Replacements in a nanobody against an XRE family transcriptional regulator

The target is a DNA-binding XRE family transcriptional regulator from Betaproteobacteria: MDKNEQRLKMIGASIKRKREETGYTQKLVAEHLDITEKTYSEYERGKTQPPLLKLIAIAEFFECRLDELLVGISPAPDDQAQHIASLLHGLKRADRHHIVKIVEKIVLIAKGKIKVDT

The starting nanobody, numbered sequentially like the target, is: EVQLVESGGRLVRTGGSLRLSCAASGSISSIKRVGWFRQAPGKEREVVALIEIGDGRTWHADFVKGRFTISRDNAKNTVYLQMNSLKPEDTAVYYCAAAVRGRYGLYWGQGTQVTVSS

Predicted structure:
Amino acid sequence: MDKNEQRLKMIGASIKRKREETGYTQKLVAEHLDITEKTYSEYERGKTQPPLLKLIAIAEFFECRLDELLVGISPAPDDQAQHIASLLHGLKRADRHHIVKIVEKIVLIAKGKIKVDT
Amino acid sequence: EVQLVESGGRLVRTGGSLRLSCAASGSISSIKRVGWFRQAPGKEREVVALIEIGDGRTWHADFVKGRFTISRDNAKNTVYLQMNSLKPEDTAVYYCAAAVRGRYGLYWGQGTQVTVSS
Repeated sequence: MDKNEQRLKMIGASIKRKREETGYTQKLVAEHLDITEKTYSEYERGKTQPPLLKLIAIAEFFECRLDELLVGISPAPDDQAQHIASLLHGLKRADRHHIVKIVEKIVLIAKGKIKVDT
Repeated sequence: EVQLVESGGRLVRTGGSLRLSCAASGSISSIKRVGWFRQAPGKEREVVALIEIGDGRTWHADFVKGRFTISRDNAKNTVYLQMNSLKPEDTAVYYCAAAVRGRYGLYWGQGTQVTVSS
């Protein structure tokens, strides 16, 4: 399976997931977009590439950000890294620096580079 | 900010009629679409009908087959669902929801119970 086939399937899966969250049917969305239900179904199954302006219209109709339809296409931050970044948000610079230093030591211990002080 | 309150749900007999109301308050000038949805116990929420506030265009799900009609009264900031020829399968909690210009997601009401007895 080539990379673009994988991307289309991931975009299609994201579109389907967002549609299901709204409770909308494929028929409703197709009618709103002025396309056939078959064409819309092909977008969700990754069989046909949605044109950019249609993808934007889908995001607008679902009341979601465009990037929510692109989940897993671009490199995403590690979930744990993103969680840590969220915890650090709003801290003073000095406090953030201290936490980073602690994390650096923990990583070195985990890699066997330094020993735990008792 | 937008608040929606549904009303009109009650017990009715098969074949009966009922009108649901969705009263909108708050920043209502930004509402661009209102929909009726329903959720039966153990089932996923599903769209019943939509109305676009800007042009008055409506959409109805196939399973209502001309039995339900969405309409609005702009003077009262109220959207209605006229339900005729009710069947036990129509038993559900009915929600209205609004899409609001410049906001993500849908704004949901609390729901109103419709029960159709044999």

Nothing here is measured; every structure and outcome is a prediction.

The first candidate is R33M/L50F, and my read is a large loss in predicted affinity. In the starting baseline, binder R33 in CDR1 lies against target F61 and forms a salt bridge with target E63, while binder L50 in CDR2 touches target Y24 and L28. Methionine gives up the charge and phenylalanine adds bulk. Either could hurt, but the variant has no reliable placement to examine.

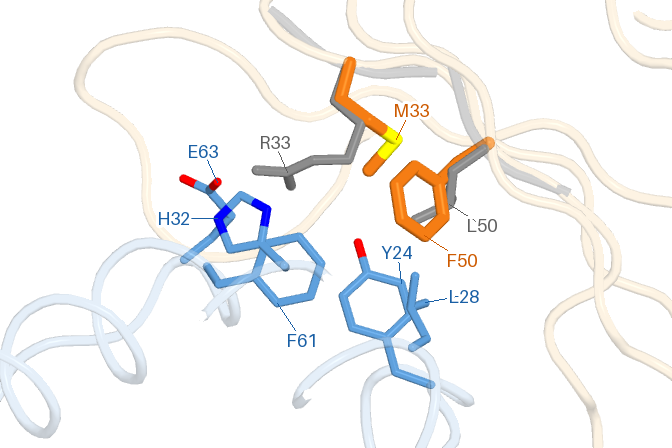
R33M/L50F is overlaid on the baseline pose near target Y24, L28, F61 and E63, with old side chains gray, new ones orange and target residues blue. These views use one predicted model apiece and draw its polar contacts as dashes; only those that persist from model to model count as bonds in the text.

Predicted affinity for the L50I/L106I candidate goes down. Binder I50 keeps target L28 but loses Y24, and binder I106 in CDR3 settles against target T22. Elsewhere, binder R33 trades its salt bridge for a hydrogen bond to target Y24, and binder K32 gains contacts with target E63 and the E60 backbone. Binder V47 loses its backbone hydrogen bond to target G23, and binder A99 leaves target E63. The losses may outweigh the gains.

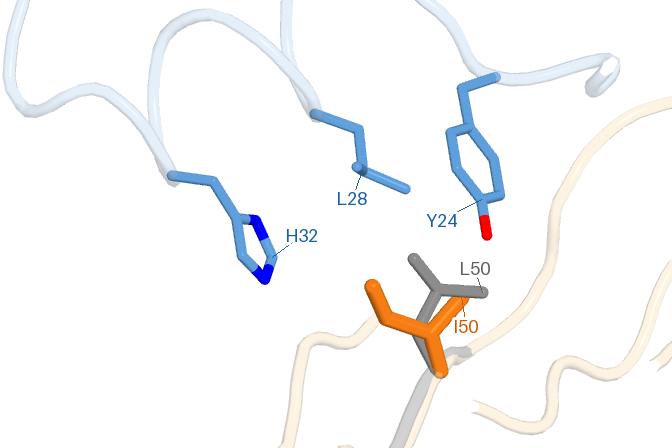
L50I is shown near target Y24, L28 and H32, with the old binder overlaid on the new pose.

With L50W/E52L, modelled binding worsens greatly. Tryptophan is much larger than the leucine that meets target Y24 and L28, and binder E52, which only skirts target H32 and F61, loses its charge. Crowding at position 50 is plausible, though no dependable complex emerges to confirm it.

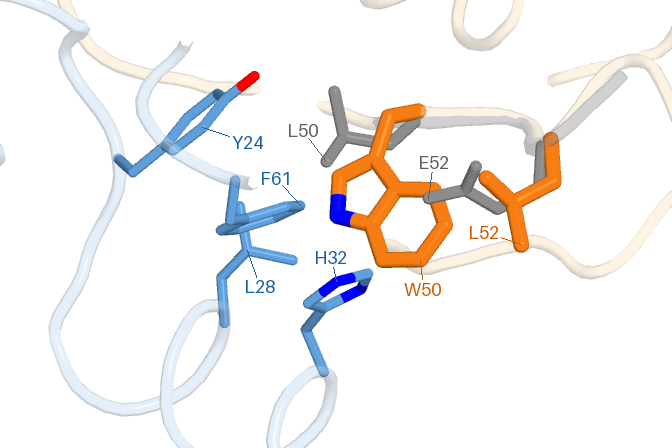
L50W/E52L is overlaid on the baseline pose near target Y24, L28, H32 and F61.

Next is L50I/Y104H; binding to the target rises, per the model. Binder Y104 in CDR3 lies along target E63, C64 and R65. Histidine instead sits against target K18 and E21, hydrogen bonds to E21 and the F62 backbone, and pairs its own backbone with that of target E63. The shifts at binder positions 32, 33, 47, 50 and 99 repeat those of L50I/L106I, which suggests that the new seat for residue 104 matters, although Y104H is not tested alone. Both replacements enter the baseline.

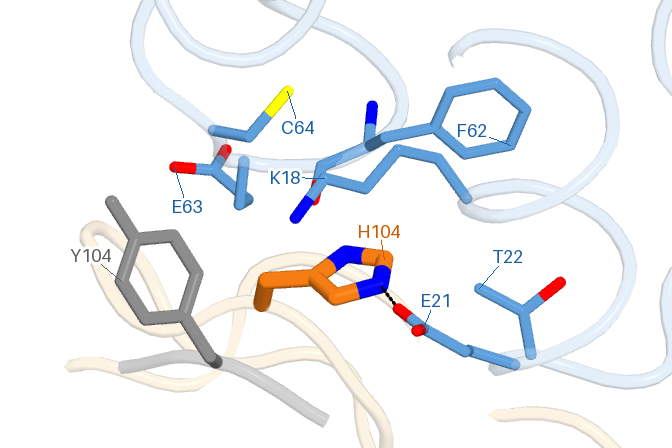
Y104H is shown near target K18, E21, F62 and E63, with the old binder overlaid on the new pose.

The predicted affinity conferred by I50V/H104F exceeds that of the baseline. The smaller valine still reaches target L28. Phenylalanine gives up histidine's side-chain hydrogen bonds but keeps the backbone pairing with target E63, and its contacts extend from target K18 and E21 to T22, F62 and C64. Broad nonpolar contact may be worth more here than those polar bonds, though valine could also contribute. This candidate becomes the baseline.

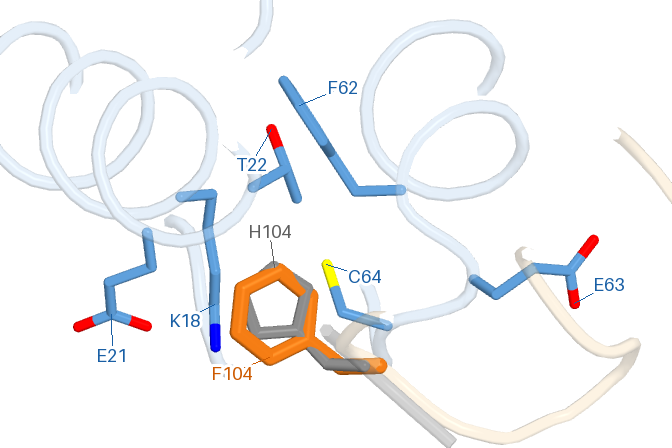
H104F is shown among target K18, E21, T22, F62, E63 and C64.

My read on F104Y/L106P is a large drop in expected affinity. Binder Y104 only grazes target K18, E21 and E63, and proline loses the contact that binder L106 makes with target T22. The added hydroxyl may fit poorly where phenylalanine sits, and proline may distort CDR3 by restricting its backbone.

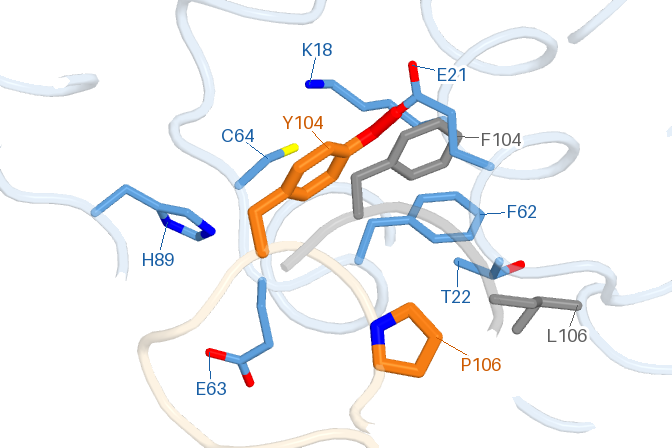
F104Y/L106P is shown near target K18, E21, T22 and E63.

Predicted affinity for the R33F/R57H candidate falls sharply. In the baseline, binder R33 hydrogen bonds to target Y24 and the F61 backbone, which a phenylalanine side chain cannot do. Binder R57 is only at the fringe of target E31 and H32. That makes position 33 the likelier cause, but the variant's position on the target is uncertain.

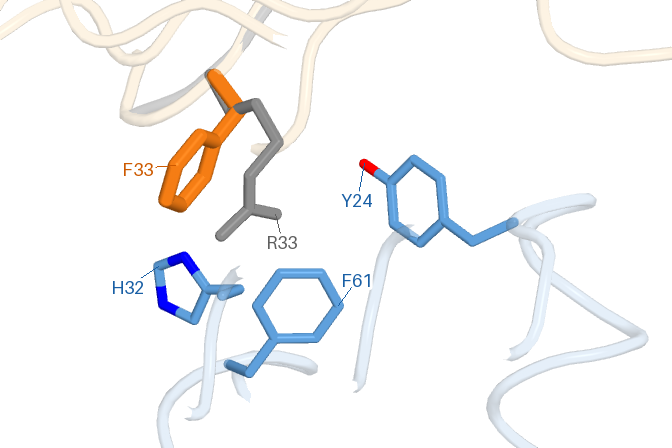
R33F is overlaid on the baseline pose near target Y24, H32 and F61.

For R103Y/G105S, computed binding is much worse. Binder R103 and G105 flank F104 but hardly meet the target, so their contacts do not explain the result, and the variant finds no convincing pose. The loop may need glycine's flexibility to seat the neighbouring ring.

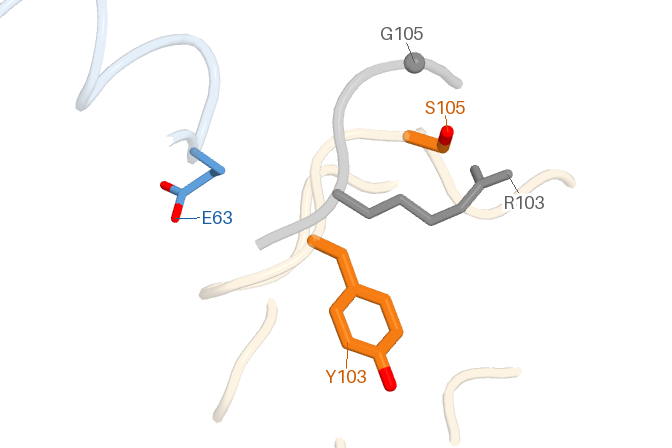
R103Y/G105S is shown beside target E63.

The next candidate carries V100Q/L106F; binding drops steeply, per the model. Binder position 100 stays at the edge of target E63, while binder F106 keeps target T22 and adds Y24. These contacts leave the loss unexplained. Larger side chains might strain CDR3 itself, even while touching more of the target.

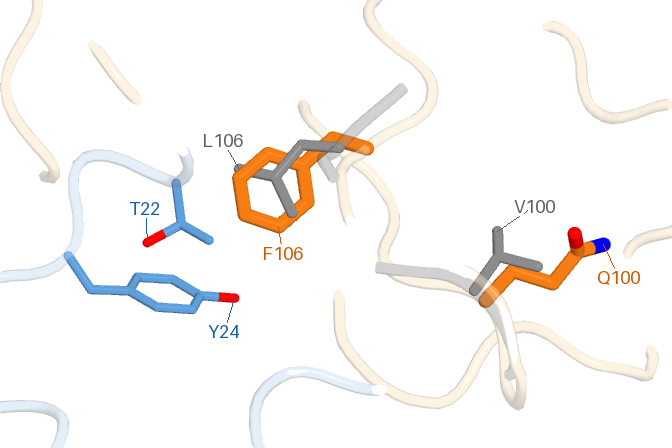
V100Q/L106F is shown with target T22 and Y24.

The expected affinity of R33W/V50S trails the baseline by a wide margin. Tryptophan puts a rigid ring where the flexible binder R33 reaches target Y24 and F61, and serine puts a small polar group where binder V50 meets the nonpolar target L28. Both look like poor matches, but no trustworthy structure separates their effects.

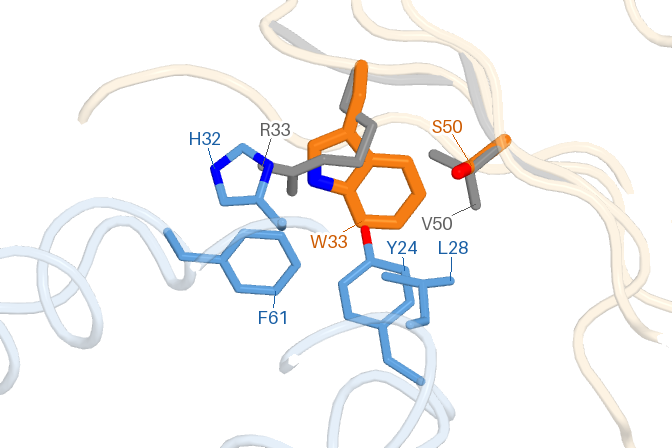
R33W/V50S is overlaid on the baseline pose near target Y24, L28, H32 and F61.

I read R57Y/F104M as a large loss in predicted affinity. Binder Y57 gains contact with target H32, and binder L106 with target Y24. Methionine at 104, however, retains only target K18 and loses the backbone pairing with target E63. A flexible chain seems a poor substitute for the flat ring, even with added contact elsewhere.

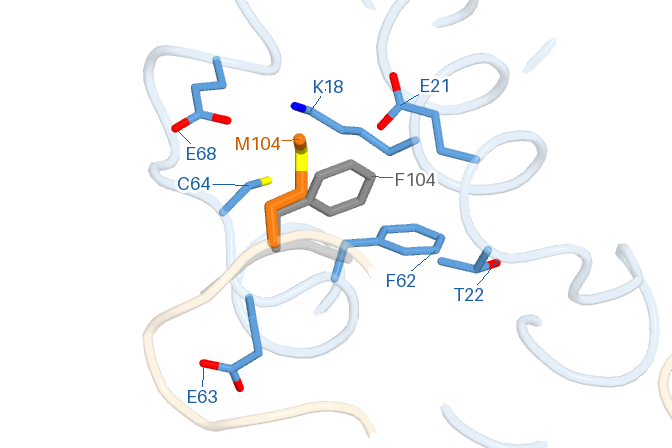
F104M is shown among target K18, E21, T22, F62, E63 and C64.

Predicted affinity for the F104Y/L106F candidate goes down. Tyrosine returns to its starting site along target E63, C64 and R65, while binder F106 spreads over target T22, Y24, F62 and E63. Binder R33 regains its salt bridge and V47 its backbone bond, but the hydrogen bonds from binder K32 to target E60 and binder R33 to target Y24 disappear. The loss is milder than with F104Y/L106P, perhaps because F106 covers part of the surface that F104 vacates.

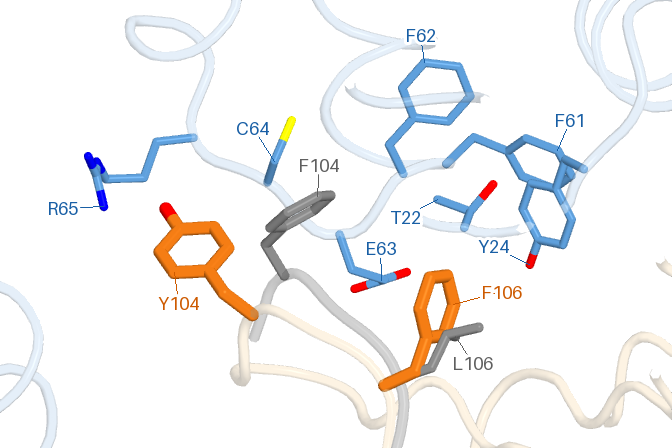
F104Y/L106F is shown near target T22, Y24, F62, E63, C64 and R65, with the old binder overlaid on the new pose.

With R33N/A99Q, modelled binding worsens greatly. Asparagine is polar but probably too short to reproduce arginine's bonds to target Y24 and F61. Glutamine needs more room than binder A99, which lies just within reach of target Y24. Both explanations are tentative because the complex is not reliably predicted.

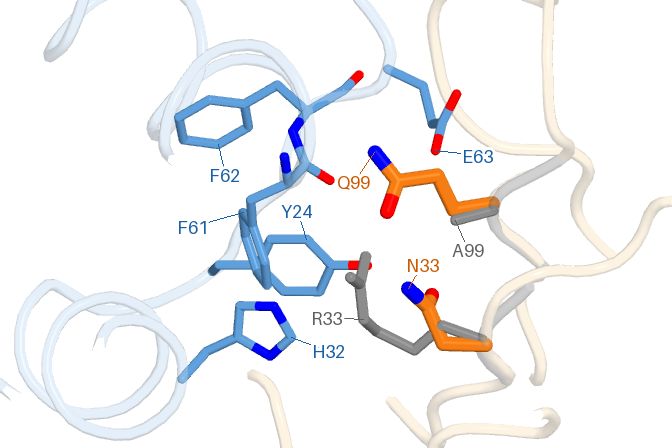
R33N/A99Q is overlaid on the baseline pose near target Y24, F61, F62 and E63.

Next comes W59Y/R103Q; binding drops a long way, per the model. Binder W59 in CDR2 rests on target L28 and E31, and tyrosine keeps both while adding target K27. Glutamine removes a positive charge near target E63, and binder R33 loses its hydrogen bond to target Y24. The smaller ring, weaker charge attraction or lost bond could each contribute.

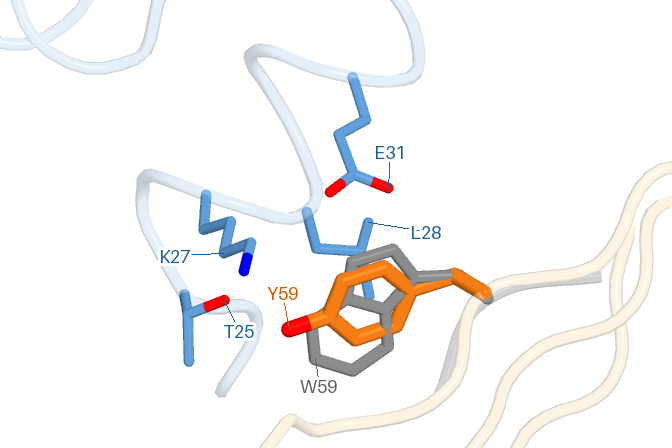
W59Y is shown near target T25, K27, L28 and E31.

The computed affinity of W59S/F104E falls far short of the baseline. Both aromatic side chains are gone, and the binder cannot be placed with any certainty. Serine is probably too small to cover target L28 and E31, while glutamate would bring a negative charge close to target E21 and E63.

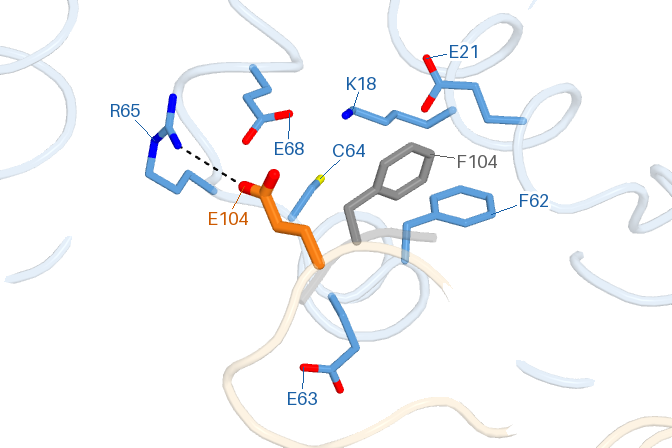
F104E is shown near target K18, E21, F62, E63 and C64.

My read on W59Q/F104L is a large loss in modelled affinity. Glutamine touches target L28 and hydrogen bonds to its backbone but loses target E31, and leucine contacts only target C64. Binder V47, A99 and G105 recover starting contacts, while binder K32, R33 and G102 lose hydrogen bonds to target E60, Y24 and E63, respectively. The rings may help hold the wider arrangement together.

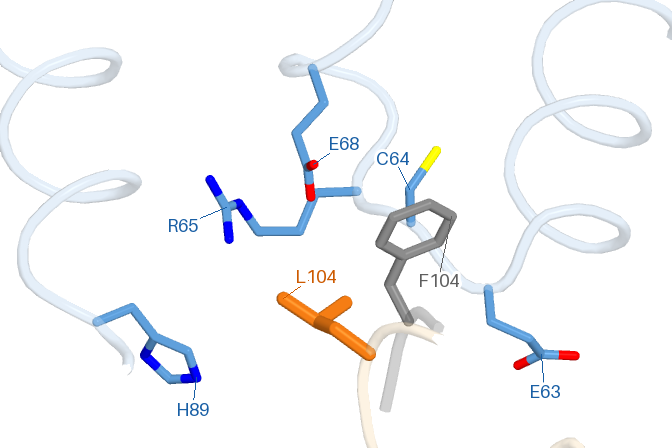
F104L is shown near target E63, C64 and R65, with the old binder overlaid on the new pose.

Predicted affinity for the R103K/F104L candidate goes down sharply. Lysine preserves the charge at binder position 103 and leucine keeps 104 nonpolar, yet no credible pose results. As with the other leucine and methionine variants, hydrophobicity alone appears insufficient between target K18, T22 and F62, although a cost from R103K cannot be excluded.

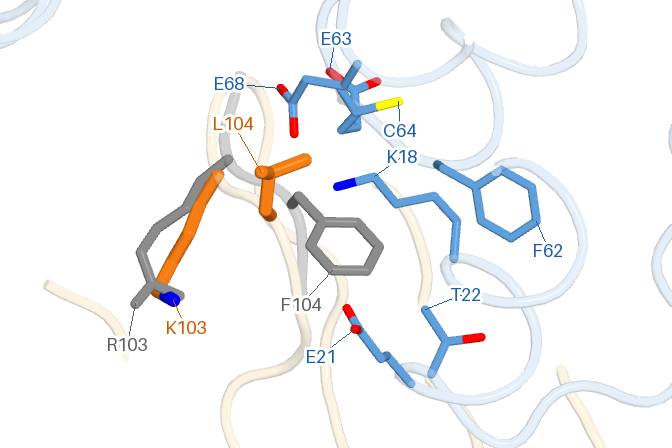
R103K/F104L is overlaid on the baseline pose near target K18, E21, T22, F62 and C64.

The best design overall is the I50V/H104F candidate, which is L50V/Y104F relative to the start: EVQLVESGGRLVRTGGSLRLSCAASGSISSIKRVGWFRQAPGKEREVVAVIEIGDGRTWHADFVKGRFTISRDNAKNTVYLQMNSLKPEDTAVYYCAAAVRGRFGLYWGQGTQVTVSS

Its interface is confidently modelled, and its predicted binding is far better than that of the starting nanobody.

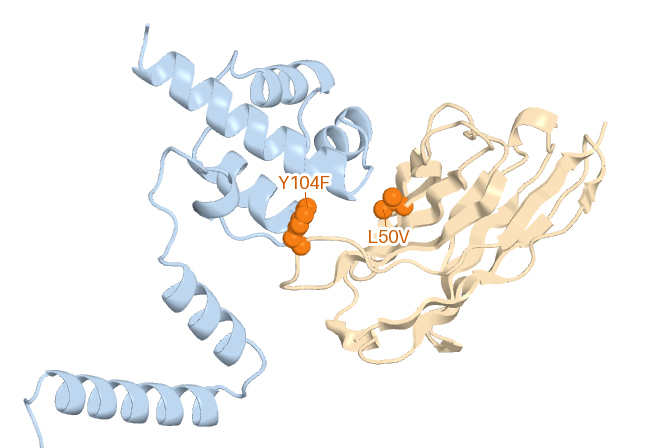
The whole final complex is shown with the target pale blue, the binder pale orange and the L50V/Y104F side chains as orange spheres.

Against this target, the predictions favor phenylalanine at binder position 104, lying against target K18, E21, T22, F62 and C64 with its backbone paired to E63. They favor a compact nonpolar residue such as valine at 50 against target L28, arginine at 33 to bond with target Y24 and F61, and tryptophan at 59 over target L28 and E31. Around these, the best design has binder K32 pairing with target E63, binder D62 pairing with target K27, and binder L106 on target T22. Binder framework residues F37 and V47 together cover target G23, Y24 and L28.

The predictions disfavor candidates that replace binder R33 or W59, put a large ring at 50, put a nonaromatic residue at 104, or alter the neighbouring R103, G105 and L106. Even tyrosine at 104 fails to take up phenylalanine's seat, and extra contacts at the margins do not reliably help. Because the replacements come in pairs, each single-position preference is an inference, best supported where it recurs, as at binder positions 33 and 104.